The target is a cyclin from Giardia intestinalis.

Target sequence: MSLKKVSLVAQQTLGYVAIFAAQVSGELDPMSMYGYFLNLVLRSRCELHIFVYASCVAYNVFCIWTGQLSALHVRRIFLAALSLSYNLLSDTGAEASAWAGVADDSLSETELARLQQWVLSVTGWNIHLLSSDIDRIWASILKGRSISPSAPLSC

Starting minibinder sequence: SEEFKRRIRERIDELEDIAQELHDKKFKHRVAVYRTLRLAAASSSGGEKEKAAKTVAKLDAKIDALSDALEEVPEIIDELEEMLQ

In silico complex, binder last:
Amino acid sequence: MSLKKVSLVAQQTLGYVAIFAAQVSGELDPMSMYGYFLNLVLRSRCELHIFVYASCVAYNVFCIWTGQLSALHVRRIFLAALSLSYNLLSDTGAEASAWAGVADDSLSETELARLQQWVLSVTGWNIHLLSSDIDRIWASILKGRSISPSAPLSC
Amino acid sequence: SEEFKRRIRERIDELEDIAQELHDKKFKHRVAVYRTLRLAAASSSGGEKEKAAKTVAKLDAKIDALSDALEEVPEIIDELEEMLQ
């Protein structure tokens, strides 16, 4: 019997988000994004609903930001969104120093703090999502098939 | 009895492994749908886009079948877990 690291529901959730993130970054193979998100969830021990919330925050960043994003930038935006969402939703919260080493050993505390500030700036400090916002955005992430050759992600 | 409970736990483990295999297959097909659509979006060929649509339809049918099976497995596991109560 193999040791399962996360629940099947978590694996499904990470898979949806990995495909979405690959769409944003332009990667053909979402497996590196899946591995990155699995590592984030395992190392942070965050609850799955916090990860979903963070994905919705990241979605809004990607809808607003029209510039080209590399896979590294997409991953780091997700990390910043996750740390912000964790601090917002968690009873205990965590400092930027605790998050800096979670997923990217080359990312400093200062760089993460700048990314968090950038996410807040891009979203107009609108990261307090209502349940209806989460439902709408999550449905868009799950759909994943609204791809037009000439259009960016729909918001 | 303890032997009965042991057999029930073994069955639950088997079903969890089956659910894992179904999920892995479903995820592979979802990735294939994504890649097919991505490559078709980059093509200017109507023939390539039509071929991609047929491939996606076949993959979607497989995904739907795997989704149906995945919905059934947790129900069976829940019934078996109640037998351990």

All structures and binding effects described here come from computation rather than measurement.

The first variant carries Y34T, in the binder's first helix. Binder Tyr34 lies against target Ile19, Ala22, Gln23, Leu28 and Pro30, and hydrogen-bonds to the backbone of Ala22 and Glu27. The replacement is predicted to be very harmful, and no reliable binding arrangement emerges. Threonine keeps a hydroxyl, but is probably too short to reach those backbone atoms or fill the space left by the ring. The starting design remains the parent, the best design so far and the one from which the next variant is made.

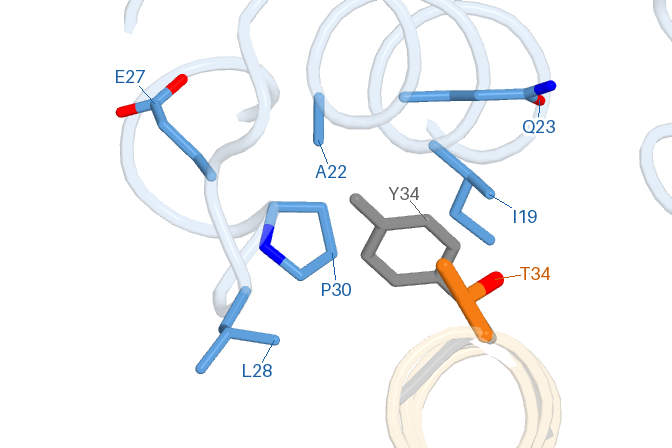
Y34T laid onto the parent's pose, with the old side chain in gray, the new one in orange, and target Ile19, Ala22, Gln23, Glu27, Leu28 and Pro30 in blue. Each close-up shows one of several predicted models, with close polar atoms joined by dashes; the text counts only contacts that most of the models share.

D24N removes the charge from binder Asp24, a first-helix residue that only grazes target Gln11. The change is predicted to be harmless but brings no gain, so the parent stays. Asparagine makes the same marginal contact, which suggests that the charge matters little here.

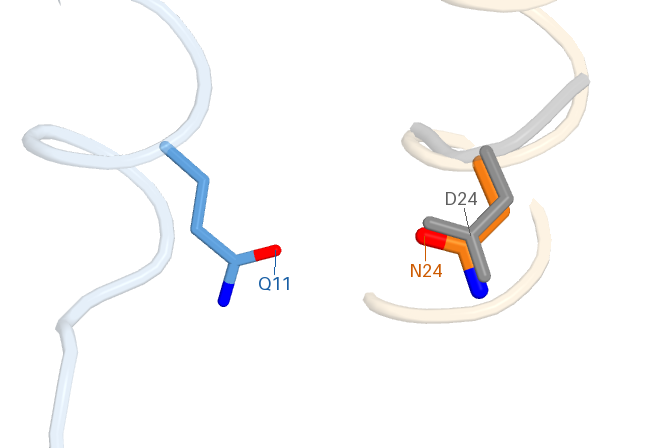
D24N beside target Gln11.

H23F alters binder His23, which rests against Leu8, Gln11 and Gln12 on a target helix. By the score, this variant is about level with the parent, and it is not kept. Phenylalanine touches the same residues, and binder Lys26 gains a hydrogen bond to target Gln12. The polar nitrogens of the histidine ring appear to be dispensable.

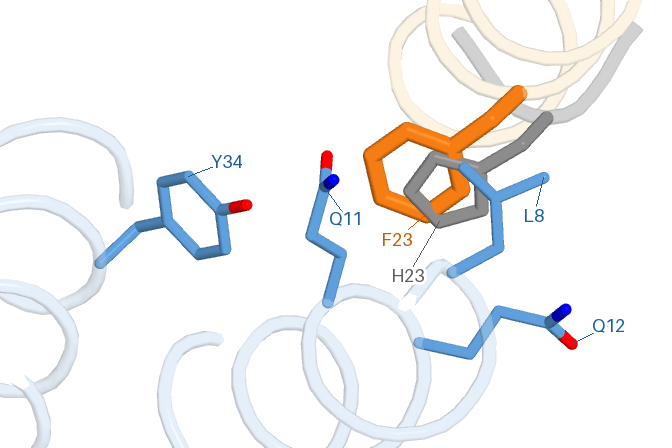
H23F with target Leu8, Gln11, Gln12 and Tyr34.

In the binder's second helix, D60Y replaces an aspartate that forms a salt bridge with target Arg145. The variant is inferior by the score. Tyrosine finds no lasting contact with the target, so the likely cost is a charge pair given up with nothing in return.

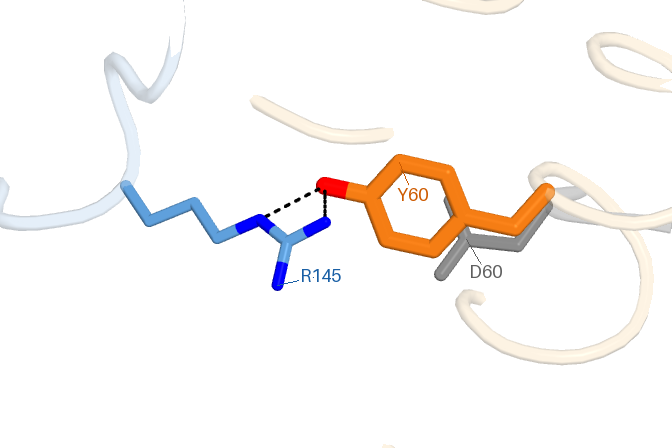
D60Y near target Arg145.

Q20S shortens binder Gln20, a first-helix residue that hydrogen-bonds to target Gln11. This is predicted to be strongly harmful, and the binder can no longer be placed with confidence. Serine may be too short to bridge the gap to Gln11, although without a dependable structure that explanation is tentative.

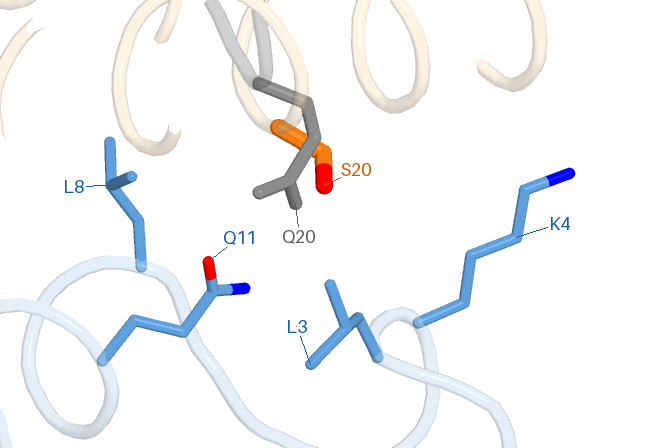
Q20S with target Leu3, Lys4, Leu8 and Gln11.

K49W puts a tryptophan in place of binder Lys49, which sits in the second helix and has no persistent contact with the target. The score rates this variant far inferior to the parent, and its position on the target is uncertain. The parent's contacts do not explain the loss.

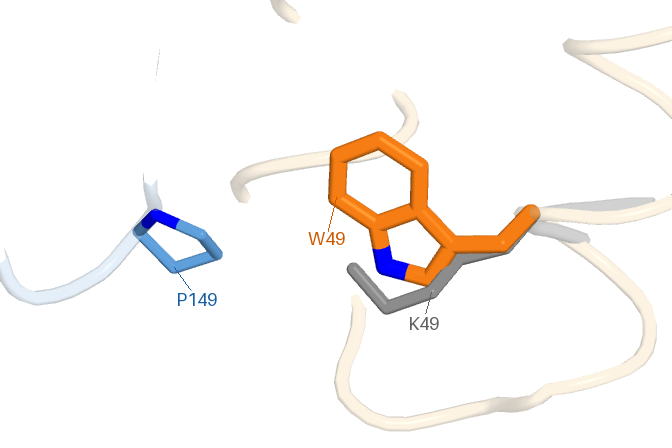
K49W laid onto the parent's pose, with target Pro149.

Binder Arg38, late in the first helix, lies against Gly26 and Leu28 of a target loop, and R38V exchanges it for valine. The replacement is predicted to be very harmful. No well-defined complex results. A short, branched side chain probably cannot reach along the loop as arginine does, and valine is also less suited to a helix.

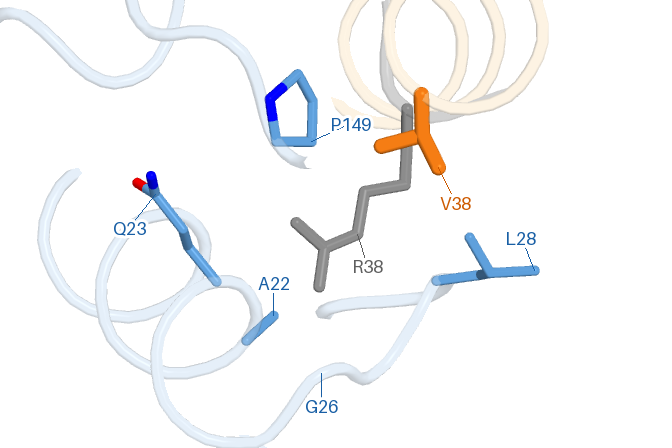
R38V with target Ala22, Gln23, Gly26, Leu28 and Pro149.

F27H changes the ring of binder Phe27, which covers target Gly15, Ile19 and Met31 from the first helix. By the score the variant is far inferior, and it has no trustworthy docking. Glycine leaves a hollow in a helix surface, here bordered by nonpolar side chains, and the smaller, more polar histidine is probably a poor match for it.

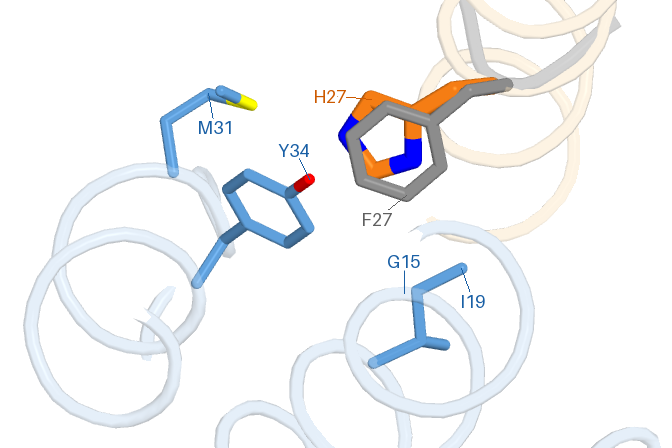
F27H laid onto the parent's pose, with target Gly15, Ile19, Met31 and Tyr34.

Y34R returns to binder Tyr34, whose ring sits between the target helix bearing Ile19 and Ala22 and the loop bearing Leu28 and Pro30. Arginine here is predicted to be severely harmful, leaving the binding mode unresolved. Since both a short polar residue and a long charged one fare badly, the site seems to need tyrosine's broad ring and the hydroxyl at its tip.

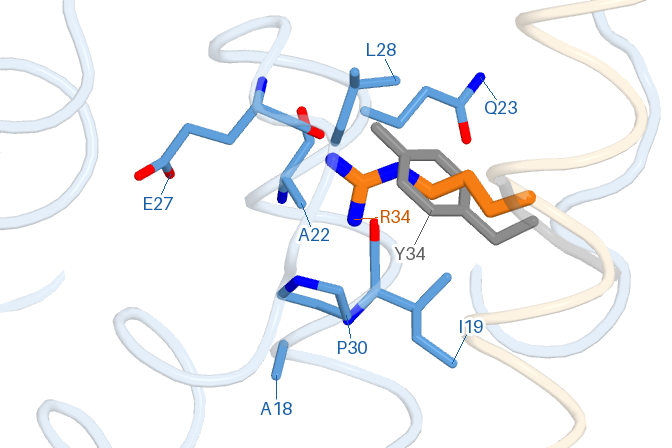
Y34R laid onto the parent's pose, with target residues including Ile19, Ala22, Glu27, Leu28 and Pro30.

R35Q alters the neighboring binder residue, Arg35, which leans on target Leu28. This replacement is predicted to be helpful, and the variant becomes the parent. Gln35 keeps the contact with Leu28 and adds a hydrogen bond to its backbone. Loops often leave backbone groups free to pair, and the glutamine amide appears well placed to meet one.

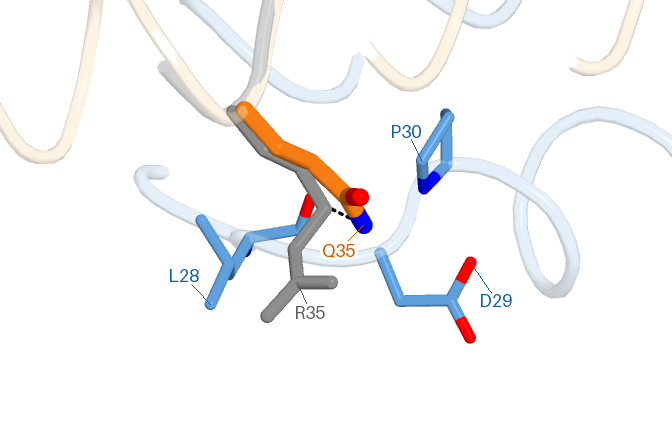
R35Q beside target Leu28, Asp29 and Pro30.

With Gln35 in place, H23P substitutes proline for binder His23, the residue facing target Leu8, Gln11 and Gln12. The variant is superior by the score and is carried forward. Pro23 touches Leu8 and Gln11, while several contacts shift elsewhere. Binder Lys26 gains a hydrogen bond to target Gln12, binder Arg38 gains one to the backbone of target Glu27, and binder Leu70 meets target Leu8. Binder Gln20 loses its bond to target Gln11, so that bond is not needed in every setting. Proline usually strains a helix, but here its compact ring or a slight bend may let the binder settle more favorably.

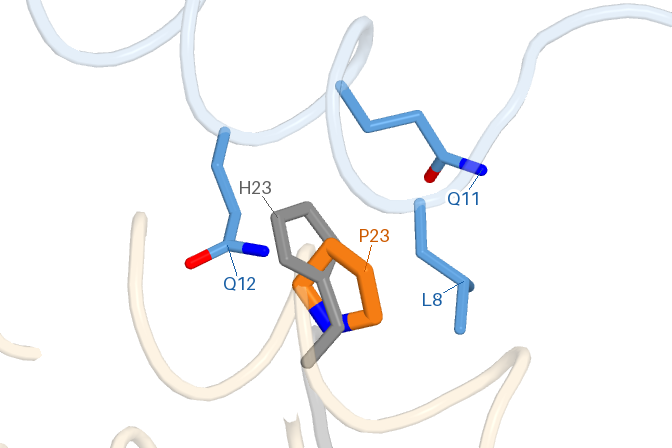
H23P with target Leu8, Gln11 and Gln12.

F27Y adds a hydroxyl to binder Phe27, which in this parent contacts target Gly15, Ile19, Met31 and the target's own Tyr34. The addition is predicted to be very harmful, and the modelled complex becomes unreliable. The hydroxyl may crowd the site or be buried without a partner. Together with the histidine result, this points to a preference for a wholly nonpolar ring.

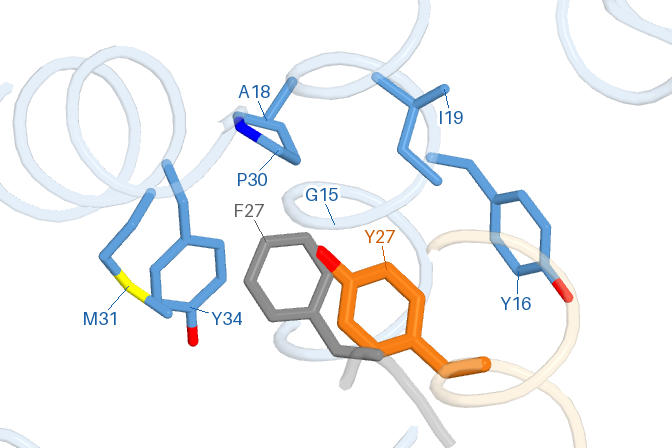
F27Y among target residues including Gly15, Ala18, Ile19, Met31 and Tyr34.

Q35A trims binder Gln35, which touches target Leu28 and bonds to its backbone, down to a methyl group. The result is far inferior by the score, with no convincing placement on the target. Alanine favors helices but offers no side-chain hydrogen bond and little reach, so the loss probably reflects a missing hold on the loop.

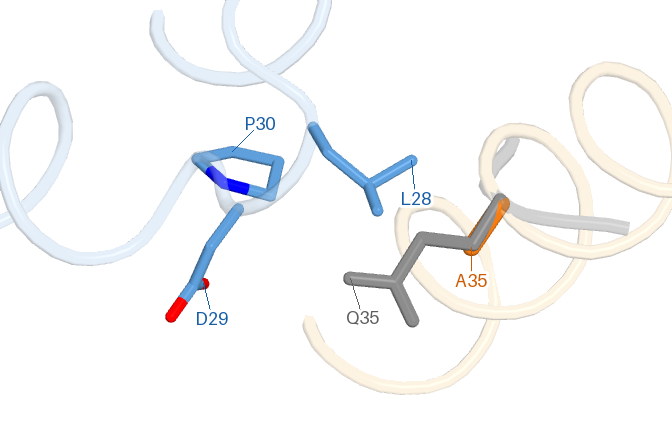
Q35A laid onto the parent's pose, with target Leu28, Asp29 and Pro30.

V31A shrinks binder Val31, a first-helix residue nestled against target Ile19 and Pro30. It is predicted to be strongly harmful. Ala31 still touches Pro30 but no longer reaches Ile19, and binder Phe27 picks up a contact with target Pro30. Removing valine's methyl groups probably loosens the nonpolar packing between binder Phe27 and Tyr34.

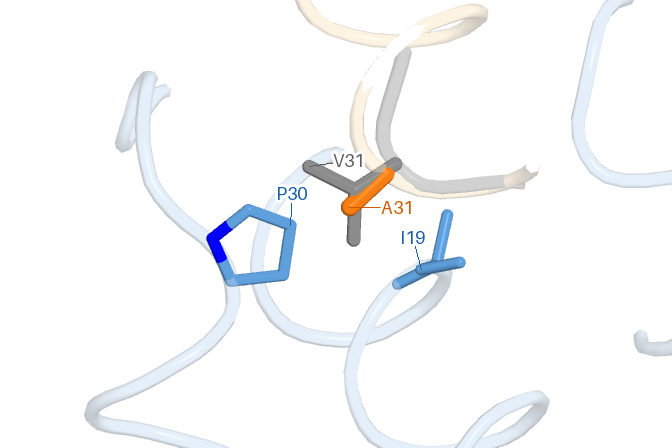
V31A with target Ile19 and Pro30.

R38L places leucine at binder Arg38, which now hydrogen-bonds to the backbone of target Gly26 and Glu27 and touches Gly26, Leu28 and Pro149. By the score, this variant is far inferior to the parent. Its binding geometry is left in doubt. Leucine suits a helix better than valine does, so the shared problem is more likely the loss of arginine's reach and hydrogen-bonding tip.

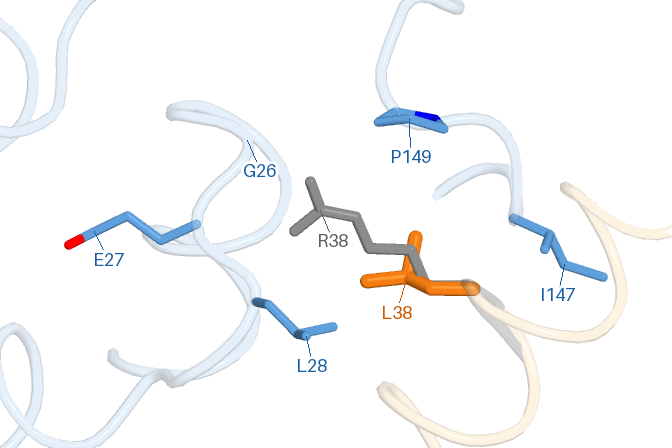
R38L laid onto the parent's pose, with target Gly26, Glu27, Leu28, Ile147 and Pro149.

R30Q swaps binder Arg30, which lies against target Tyr16 from the first helix, for a shorter, neutral residue. The replacement is predicted to be helpful and joins R35Q and H23P in the parent. Gln30 contacts target Ile19 instead, and binder Lys26 takes up the packing against Tyr16. Binder Glu16 also meets target Lys4, and binder Tyr34 now rests against target Glu27. Glutamine may make room for Lys26 and ease repulsion between nearby positive charges.

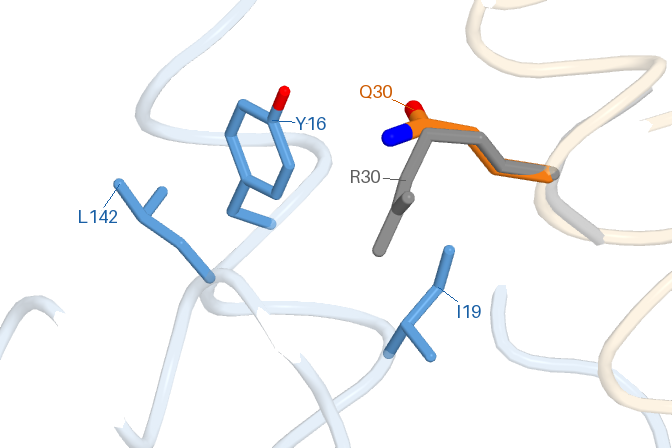
R30Q with target Tyr16, Ile19 and Leu142.

R38L is then made in this new parent, where binder Arg38 bonds to the backbone of target Gly26 and Glu27 and lies along Leu28. Once more it is predicted to be very harmful, and no credible complex is obtained. The gain from Gln30 apparently cannot make up for hydrogen bonds that a leucine side chain is unable to form.

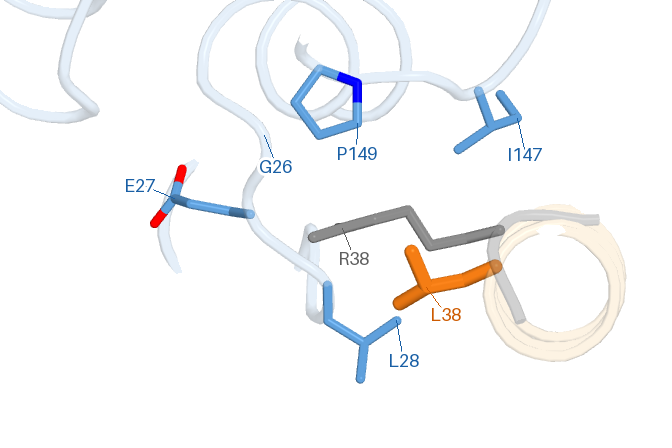
R38L laid onto the pose of the Gln30 parent, with target Gly26, Glu27, Leu28, Ile147 and Pro149.

P23W puts a large aromatic side chain at binder Pro23, which touches target Leu8 and Gln11. The variant is inferior by the score, so proline stays. Trp23 keeps those contacts, extends to target Gln12 and Gly15, and hydrogen-bonds to target Tyr34, while binder Gln20 regains its bond to target Gln11. However, binder Glu16 no longer packs against target Lys4, and binder Lys26 loses both its packing and its hydrogen bond with target Tyr16. The bulky ring may improve its own surroundings at the expense of the overall fit.

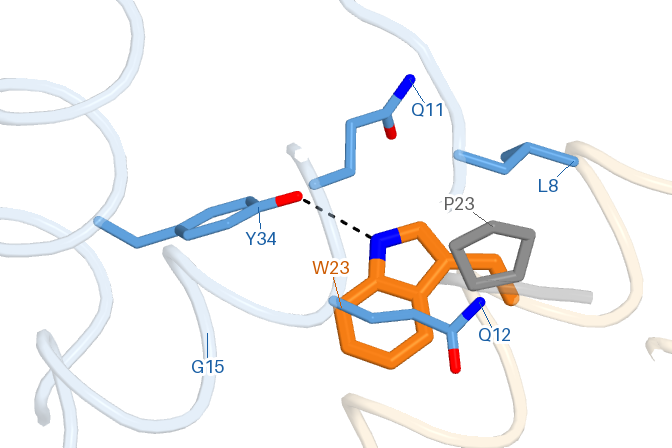
P23W with target Leu8, Gln11, Gln12, Gly15 and Tyr34.

The best design of the series combines H23P, R30Q and R35Q. It is far superior to the start by the score, and its interface is predicted with confidence.

Final sequence: SEEFKRRIRERIDELEDIAQELPDKKFKHQVAVYQTLRLAAASSSGGEKEKAAKTVAKLDAKIDALSDALEEVPEIIDELEEMLQ

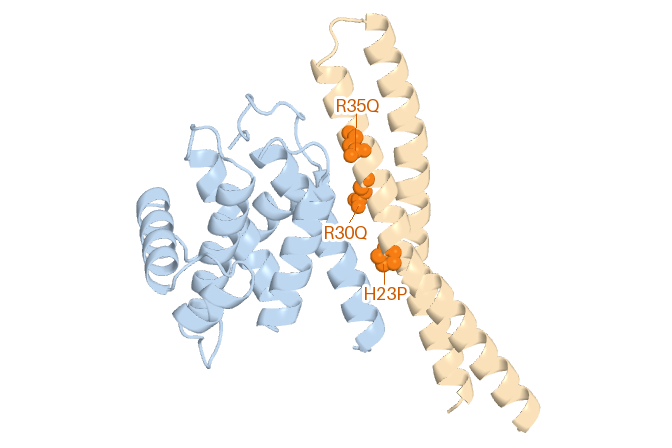
The whole final complex, with the target in pale blue, the binder in pale orange and the side chains changed by H23P, R30Q and R35Q as orange spheres.

Against this target, the predictions favor a binder helix with a closely fitted, largely nonpolar center. Binder Phe27 supplies a plain aromatic ring over target Gly15, Ala18, Ile19, Met31 and Tyr34. Binder Val31 adds compact bulk against target Pro30, and binder Tyr34 spans the target's helix and loop while bonding to the backbone of Ala22 and Glu27. Along that loop, the preference is for long side chains that can hydrogen-bond to backbone: binder Gln35 for target Leu28, and binder Arg38 for target Gly26 and Glu27.

Around this center, the predictions favor compact proline over aromatic residues at binder position 23, and neutral glutamine over arginine at position 30. In that setting binder Lys26 bonds to target Gln12 and Tyr16, binder Glu16 forms a salt bridge with target Lys4, and the second helix contributes Leu70 against target Leu8 and Gln12 and Pro74 against target Lys5. The binder changes to avoid are a polar ring at 27, alanine at 31 or 35, loss of the tyrosine at 34, and a shorter hydrophobic residue at 38. Serine at 20 and large aromatics at 49 or 60 are also predicted to be harmful, though each is tried only in the starting design.